The target is a dATP/dGTP diphosphohydrolase N-terminal domain-containing protein from Omegavirus.

Target sequence, possibly a single domain: MEIDTYLDRYAAERIAGGLPFKWWWNADTILADTIASACEHLLDEGTTAYSSREEEELRTLNRYMVDYDFSSGDEGRWLHAEAMWLLGKWFTRLWD

Starting nanobody, numbered sequentially along the chain: EVQLVESGGGLVQAGGSLRLSCVASGIDIEYSHLAWYRQPPGNERDWVATITRSGTYYADSVKGRFTVSRDNAKNTLYLQMNSLEPEDTATYYCWDHTYNIWGQGTLVTVSS

Predicted starting complex, target first:
């Protein structure tokens, strides 16, 4: 049965309470904001016990996602690269 | 409680070299996301170089001339600047991305 997988695939839309008109036109910004929010809530309101190092990493991921939409070319390249690397490390842990 | 203190700035002739230091307290530099920025007189801050555990990154204008590094035992970030040019004249700042904390800056003046 794939109903649970289907519902999980649309979880971001349910959490956002409806996405704006043509949301996929700015999907990267919307996803970055959502990830930043998830990081913040996990740090402030989550029940998972993190080590001090893990808390720092999750805070860093939050900051990278908040800073995602930089206009600078060179600066944007390193910010986006580090953000994606850290997101990859944390993606399967963004739950409580 | 996080503090960054830069030093090593000064006057240097074009073609010369200078090493800047940034001593950190309240964070462990080995795991930090640290960058050098510079602010030329009358202009905005520009990114220079970044070091993290996953990599080192340089602005195109400084690649091959500047090297960022760290000494974990001294909790100190370095910027080695070679082949300096007058356009490298700026106040150089150390920055921690995670906490958005800046140092006070150190002035580098490159004369012709």
């Amino acid at each position: 049965m794939e109903i649970d997988t289907y519902l999980d695939r649309y979880a971001a839309e349910r959490i956002a309470g409806g996405l704006p008109f043509k949301w996929w036109w700015n999907a990267d910004t919307i996803l970055a904001d959502t990830i930043a929010s998830a990081c913040e809530h996990l740090l402030d309101e989550g029940t998972t016990a993190y080590s001090s190092r893990e808390e720092e990493e999750l805070r860093t991921l939050n900051r990278y996602m908040v800073d995602y939409d930089f206009s600078s070319g060179d600066e944007g390249r390193w910010l986006h690269a580090e953000a994606m690397w850290l997101l990859g490390k944390w993606f399967t842990r963004l739950w409580d | 409680e996080v503090q960054l203190v830069e030093s090593g700035g000064g006057l240097v002739q074009a073609g010369g070299s200078l090493r800047l230091s940034c001593v950190a307290s309240g964070i462990d530099i080995e795991y930090s996301h640290l960058a050098w920025y510079r602010q030329p007189p009358g202009n905005e801050r520009d990114w220079v170089a970044t070091i993290t555990r996953s990599g080192t990154y340089y602005a195109d204008s400084v690649k091959g001339r500047f090297t960022v590094s760290r000494d974990n035992a001294k909790n100190t970030l370095y910027l080695q600047m070679n082949s300096l040019e007058p356009e490298d004249t700026a106040t150089y700042y150390c920055w921690d991305h995670t906490y958005n904390i800046w140092g006070q800056g150190t002035l580098v003046t490159v004369s012709s």

However plausible they look, all structures and binding effects here are computed, not measured.

What happens when the binder's aspartate 28 goes to glutamate and tyrosine 57 to isoleucine?

Prediction: A large loss against the reference, the best design so far, which here is the starting nanobody. In the reference, Asp28 forms a salt bridge with the target's Arg53, while Tyr57 packs on its Trp78 and hydrogen-bonds to its Glu82. Isoleucine cannot make that bond, but the variant has no reliable pose to show which swap matters.

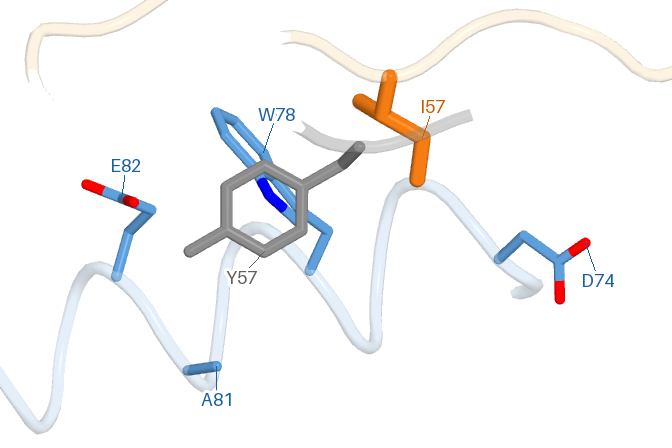
Tyrosine 57 to isoleucine near Trp78 and Glu82, with the old side chain gray, the new one orange and target residues blue. Only one of the repeated predictions is pictured each time, with dashes for its possible hydrogen bonds; some don't hold up in repeat predictions, and the text doesn't count them.

How about tyrosine 31 to threonine with threonine 50 to phenylalanine?

Prediction: The effect is strongly negative. Tyr31 rests on the target's Arg53 and Thr50 on its Trp78. Shrinking one could lose contact and enlarging the other could cause crowding, though the model finds no convincing placement.

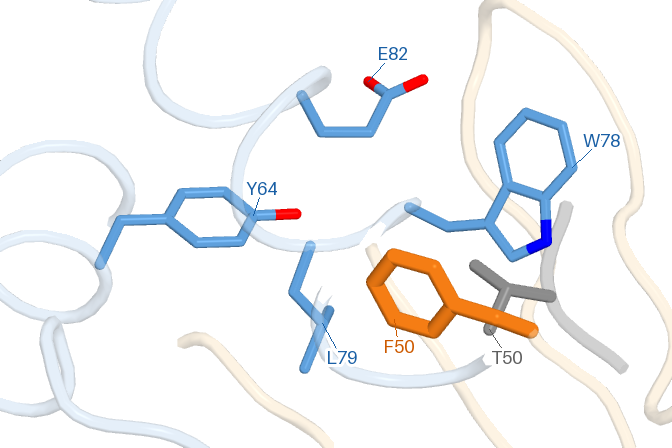
Threonine 50 to phenylalanine near the target's Tyr64 and Trp78.

What if tryptophan 95 goes to phenylalanine and threonine 98 to arginine?

Prediction: The variant falls far behind, and its pose is uncertain. Trp95 originally packs on the target's Trp78, while Thr98 hydrogen-bonds to its Thr60 and touches its Arg59. A second arginine there might be repelled.

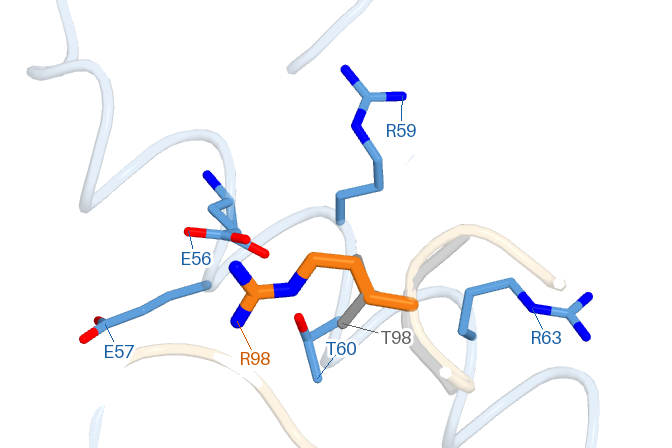
Threonine 98 to arginine, overlaid on the earlier design's pose, near the target's Arg59 and Thr60.

What does serine 54 to threonine do alone?

Prediction: Predicted binding is sharply reduced. Ser54, in CDR2, hydrogen-bonds to the target's Glu82 and sits against its Trp85. Threonine keeps the hydroxyl, yet no dependable pose emerges, which suggests that branching next to the backbone fits poorly here.

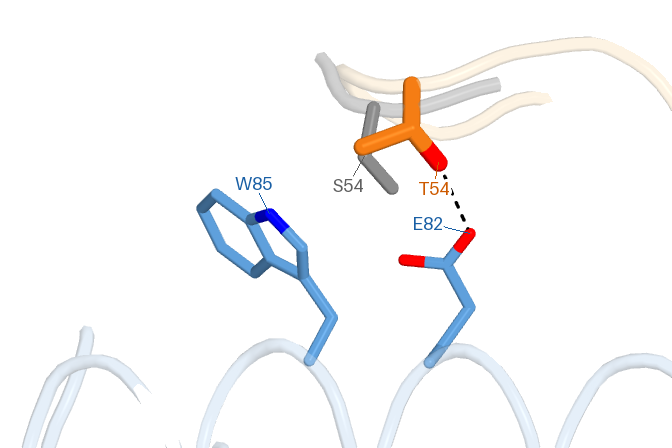
Serine 54 to threonine beside the target's Glu82 and Trp85.

What comes of the binder's arginine 53 to glutamate with histidine 97 to phenylalanine?

Prediction: A gain, and this variant becomes the reference. Binder position 53 had no stable contact, but its glutamate now pairs with the target's Lys89 and packs on Trp85, despite the like charge of Glu57 nearby.

In CDR3, Phe97 gives up histidine's hydrogen bond to the target's Asp67, keeps Arg63 and Tyr64, and adds packing on Thr60 and Leu79 and a backbone hydrogen bond to Arg63. The binder's Asp28 loses its salt bridge. Better charge matching or broader greasy contact could explain the gain.

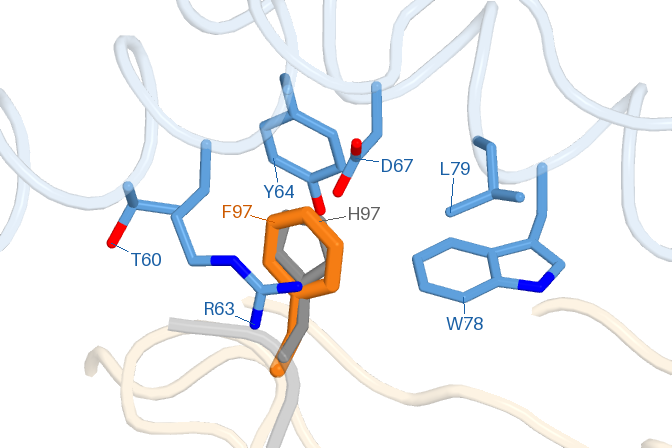
Histidine 97 to phenylalanine among the target's Thr60, Arg63, Tyr64 and Leu79.

Where do serine 32 to asparagine and tyrosine 99 to phenylalanine lead?

Prediction: The pair is predicted to be harmful. Before and after, position 32 only grazes the target's Glu56 and position 99 packs on it, so the contacts leave this loss unexplained.

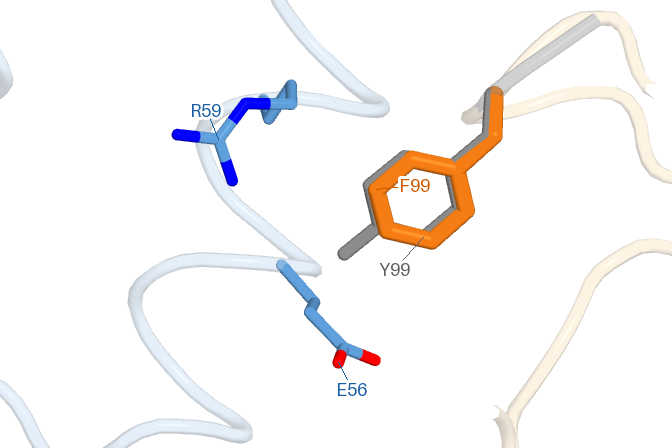
Tyrosine 99 to phenylalanine near the target's Glu56 and Arg59.

And tyrosine 99 to arginine?

Prediction: Predicted binding is improved, and the swap joins the reference. Where tyrosine simply lay against the target's Glu56, arginine forms a salt bridge, which apparently outweighs having the target's Arg59 close by. The binder's Tyr31 and Glu53 also gain packing, while its Asp60 loses some.

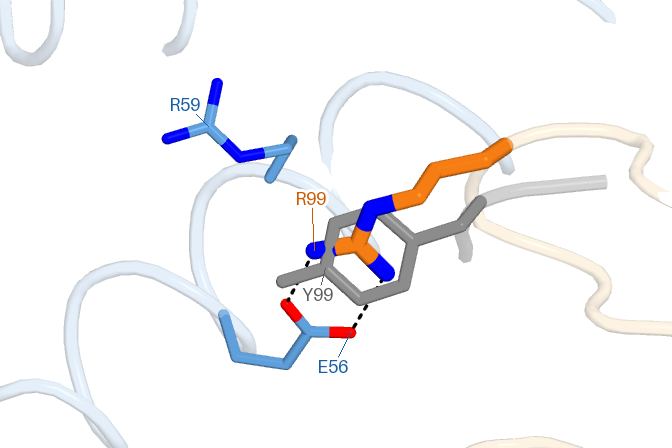
Tyrosine 99 to arginine near the target's Glu56 and Arg59.

What follows from phenylalanine 97 to methionine with threonine 98 to aspartate?

Prediction: A large loss, with no trustworthy pose. The variant gives up the ring lying against the target's Arg63 and Tyr64 and puts a charge where threonine bonded to its Thr60. Either could unsettle CDR3.

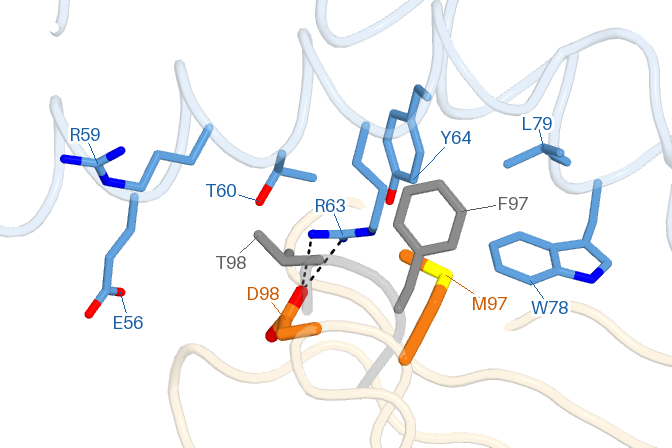
Phenylalanine 97 to methionine and threonine 98 to aspartate near the target's Thr60, Arg63 and Tyr64.

How do glutamate 53 to serine and serine 54 to glutamine fare?

Prediction: They come out behind. In the reference, Glu53 bridges to the target's Arg53 and Lys89, whereas serine only brushes its Trp85. Gln54 packs on the target's Glu82 and Trp85 without serine's hydrogen bond. The missing polar links are a likely cause.

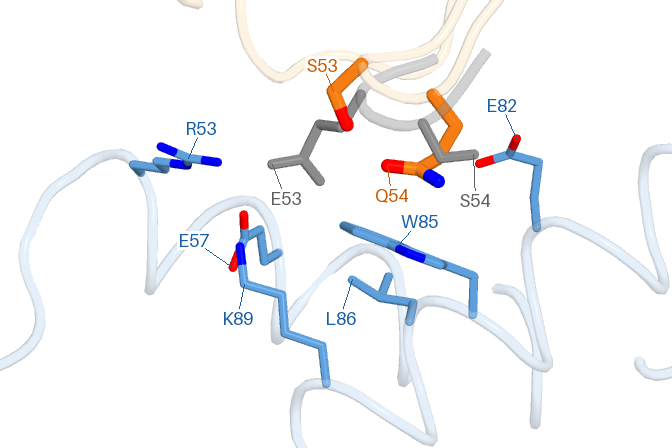
Glutamate 53 to serine and serine 54 to glutamine near the target's Arg53, Glu82, Trp85 and Lys89.

What about serine 54 to lysine with tyrosine 57 to threonine?

Prediction: The effect is negative. Lys54 lies against the target's Glu82 but makes no salt bridge. Thr57 keeps the target's Trp78 while losing tyrosine's contacts with Ala81 and Glu82. Two hydrogen bonds to Glu82 thus disappear, which may account for the result.

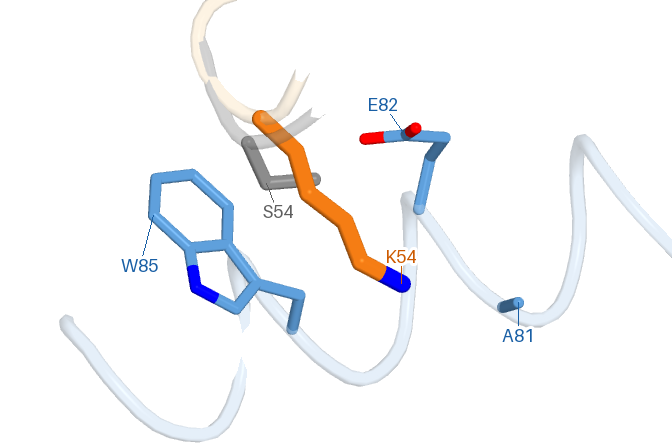
Serine 54 to lysine beside the target's Glu82 and Trp85.

What if threonine 52 goes to tyrosine and alanine 59 to threonine?

Prediction: Predicted binding is reduced. Tyr52 spreads over the target's Trp78, Leu79 and Glu82 but lacks threonine's hydrogen bond to Glu82. The binder's His33 shifts from the target's Tyr64 to Glu82, so the bulky ring may be displacing its neighbors. Position 59 stays at the fringe of the target's Asp74.

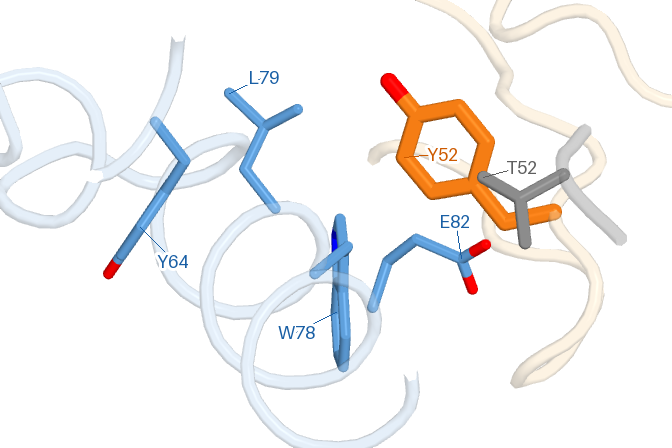
Threonine 52 to tyrosine near the target's Trp78, Leu79 and Glu82.

How does the binder respond to serine 32 to histidine with serine 54 to arginine?

Prediction: The variant comes out ahead and is the new reference. Ser32 hardly reached the target's Glu56, but histidine packs on it and hydrogen-bonds to it. Arg54 trades serine's hydrogen bond for a salt bridge to the target's Glu82 and keeps Trp85. Both swaps suit an acidic partner, and their contributions cannot be separated.

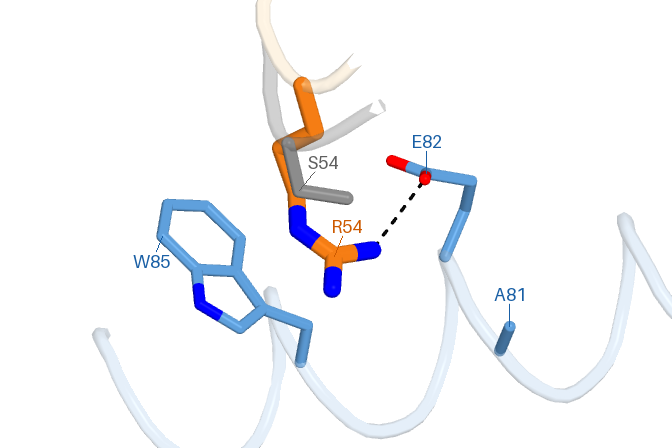
Serine 54 to arginine beside the target's Glu82 and Trp85.

What do tyrosine 58 to methionine and phenylalanine 97 to glycine bring?

Prediction: A large loss. Position 58 gives up only a faint contact with the target's Arg77. Phe97 covered the target's Thr60, Arg63, Tyr64 and Trp78, while glycine scarcely meets Arg63. The binder's Thr98 loses its usual packing and Arg99 its salt bridge, suggesting that the ring helps position the loop.

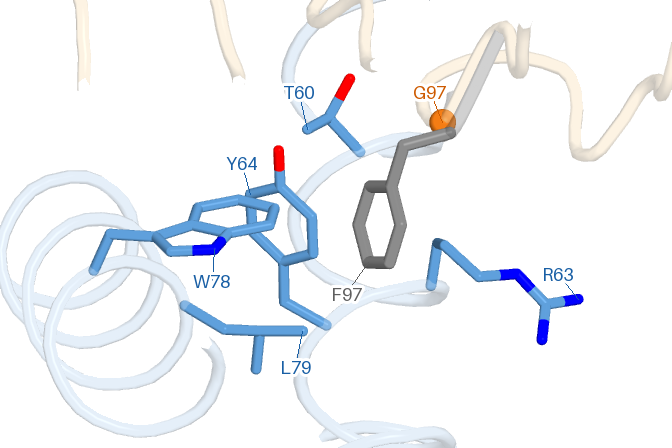
Phenylalanine 97 to glycine near the target's Thr60, Arg63, Tyr64 and Trp78.

What about glutamate 53 to tryptophan with arginine 99 to glutamate?

Prediction: These swaps are predicted to be harmful. Trp53 replaces a salt bridge to the target's Arg53 with a glancing touch. Glu99 pairs with the target's Arg59 but now faces the like charge of its Glu56. The new bridge appears not to repay the two it replaces.

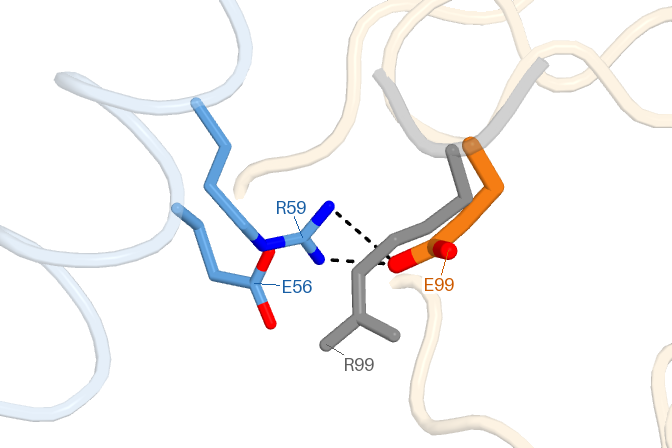
Arginine 99 to glutamate near the target's Glu56 and Arg59.

Where do arginine 54 to valine and asparagine 100 to aspartate leave things?

Prediction: Far behind the reference. Position 100 turns a hydrogen bond with the target's Arg63 into a salt bridge, but Val54 loses the target's Glu82 and keeps only Trp85. Valine branches as threonine does, so position 54 is the likelier source of the loss.

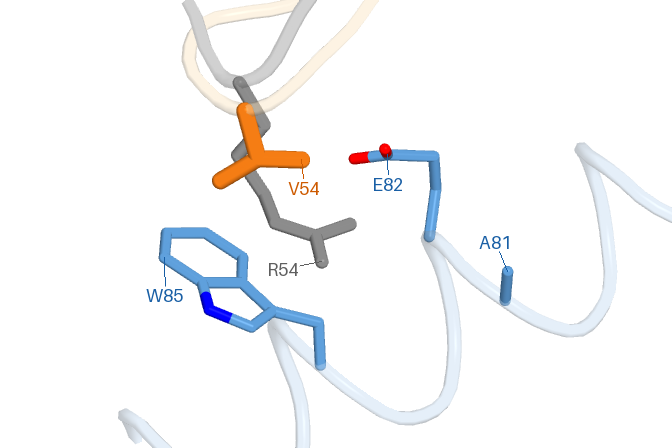
Arginine 54 to valine beside the target's Glu82 and Trp85.

How do tyrosine 31 to glutamate and phenylalanine 97 to valine compare?

Prediction: The effect is negative. Glu31 keeps tyrosine's contact with the target's Arg53 and adds a salt bridge. Val97 retains the target's Arg63 and Tyr64 but loses Thr60, Trp78 and the backbone bond, and the binder's Thr98 slips. Valine may be too small for this spot.

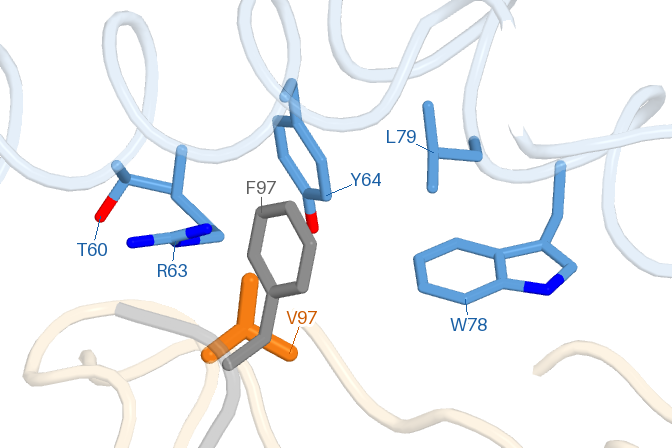
Phenylalanine 97 to valine near the target's Thr60, Arg63, Tyr64 and Trp78.

What does glycine 55 to alanine do?

Prediction: Predicted binding is essentially unchanged, and the reference stays. Glycine has no lasting target contact and alanine just skims the target's Glu82, so the added methyl seems harmless.

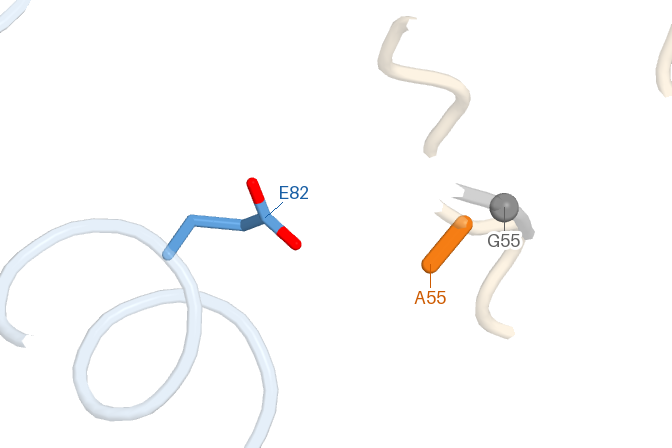
Glycine 55 to alanine near the target's Glu82.

The best design carries serine 32 to histidine, arginine 53 to glutamate, serine 54 to arginine, histidine 97 to phenylalanine and tyrosine 99 to arginine. It comes out far ahead of the start in the prediction, with a confidently modelled interface.

Final sequence: EVQLVESGGGLVQAGGSLRLSCVASGIDIEYHHLAWYRQPPGNERDWVATITERGTYYADSVKGRFTVSRDNAKNTLYLQMNSLEPEDTATYYCWDFTRNIWGQGTLVTVSS

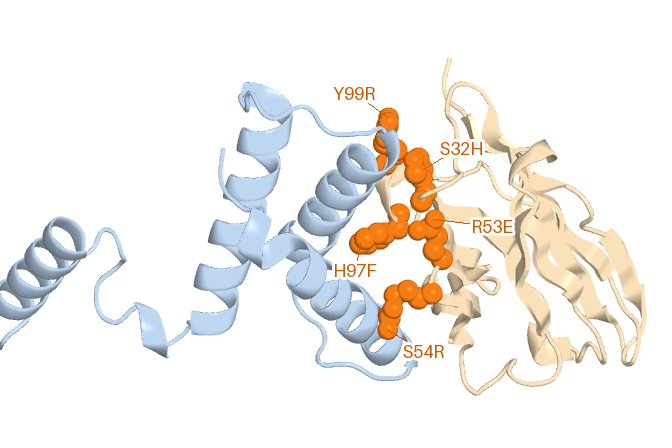
The final complex, with the target pale blue, the binder pale orange and side chains that differ from the start as orange spheres.

The predictions favor a binder that pairs the target's glutamates with hydrogen-bond donors and positive charges: His32 and Arg99 for Glu56, and Thr52, Arg54 and Tyr57 for Glu82. They also favor an acid at binder position 53, facing the target's Arg53, and an aromatic ring at 97 against its Thr60, Arg63, Tyr64 and Trp78, with a small polar threonine at 98. The binder's Tyr37, Trp47 and Asp60, never swapped, cover the target's Asp74, Glu75, Arg77 and Trp78.

The models argue against threonine or valine at binder position 54. On evidence from paired swaps, they also discourage bulky rings at 50 and 52, smaller residues at 57 and 97, and a charge at 98.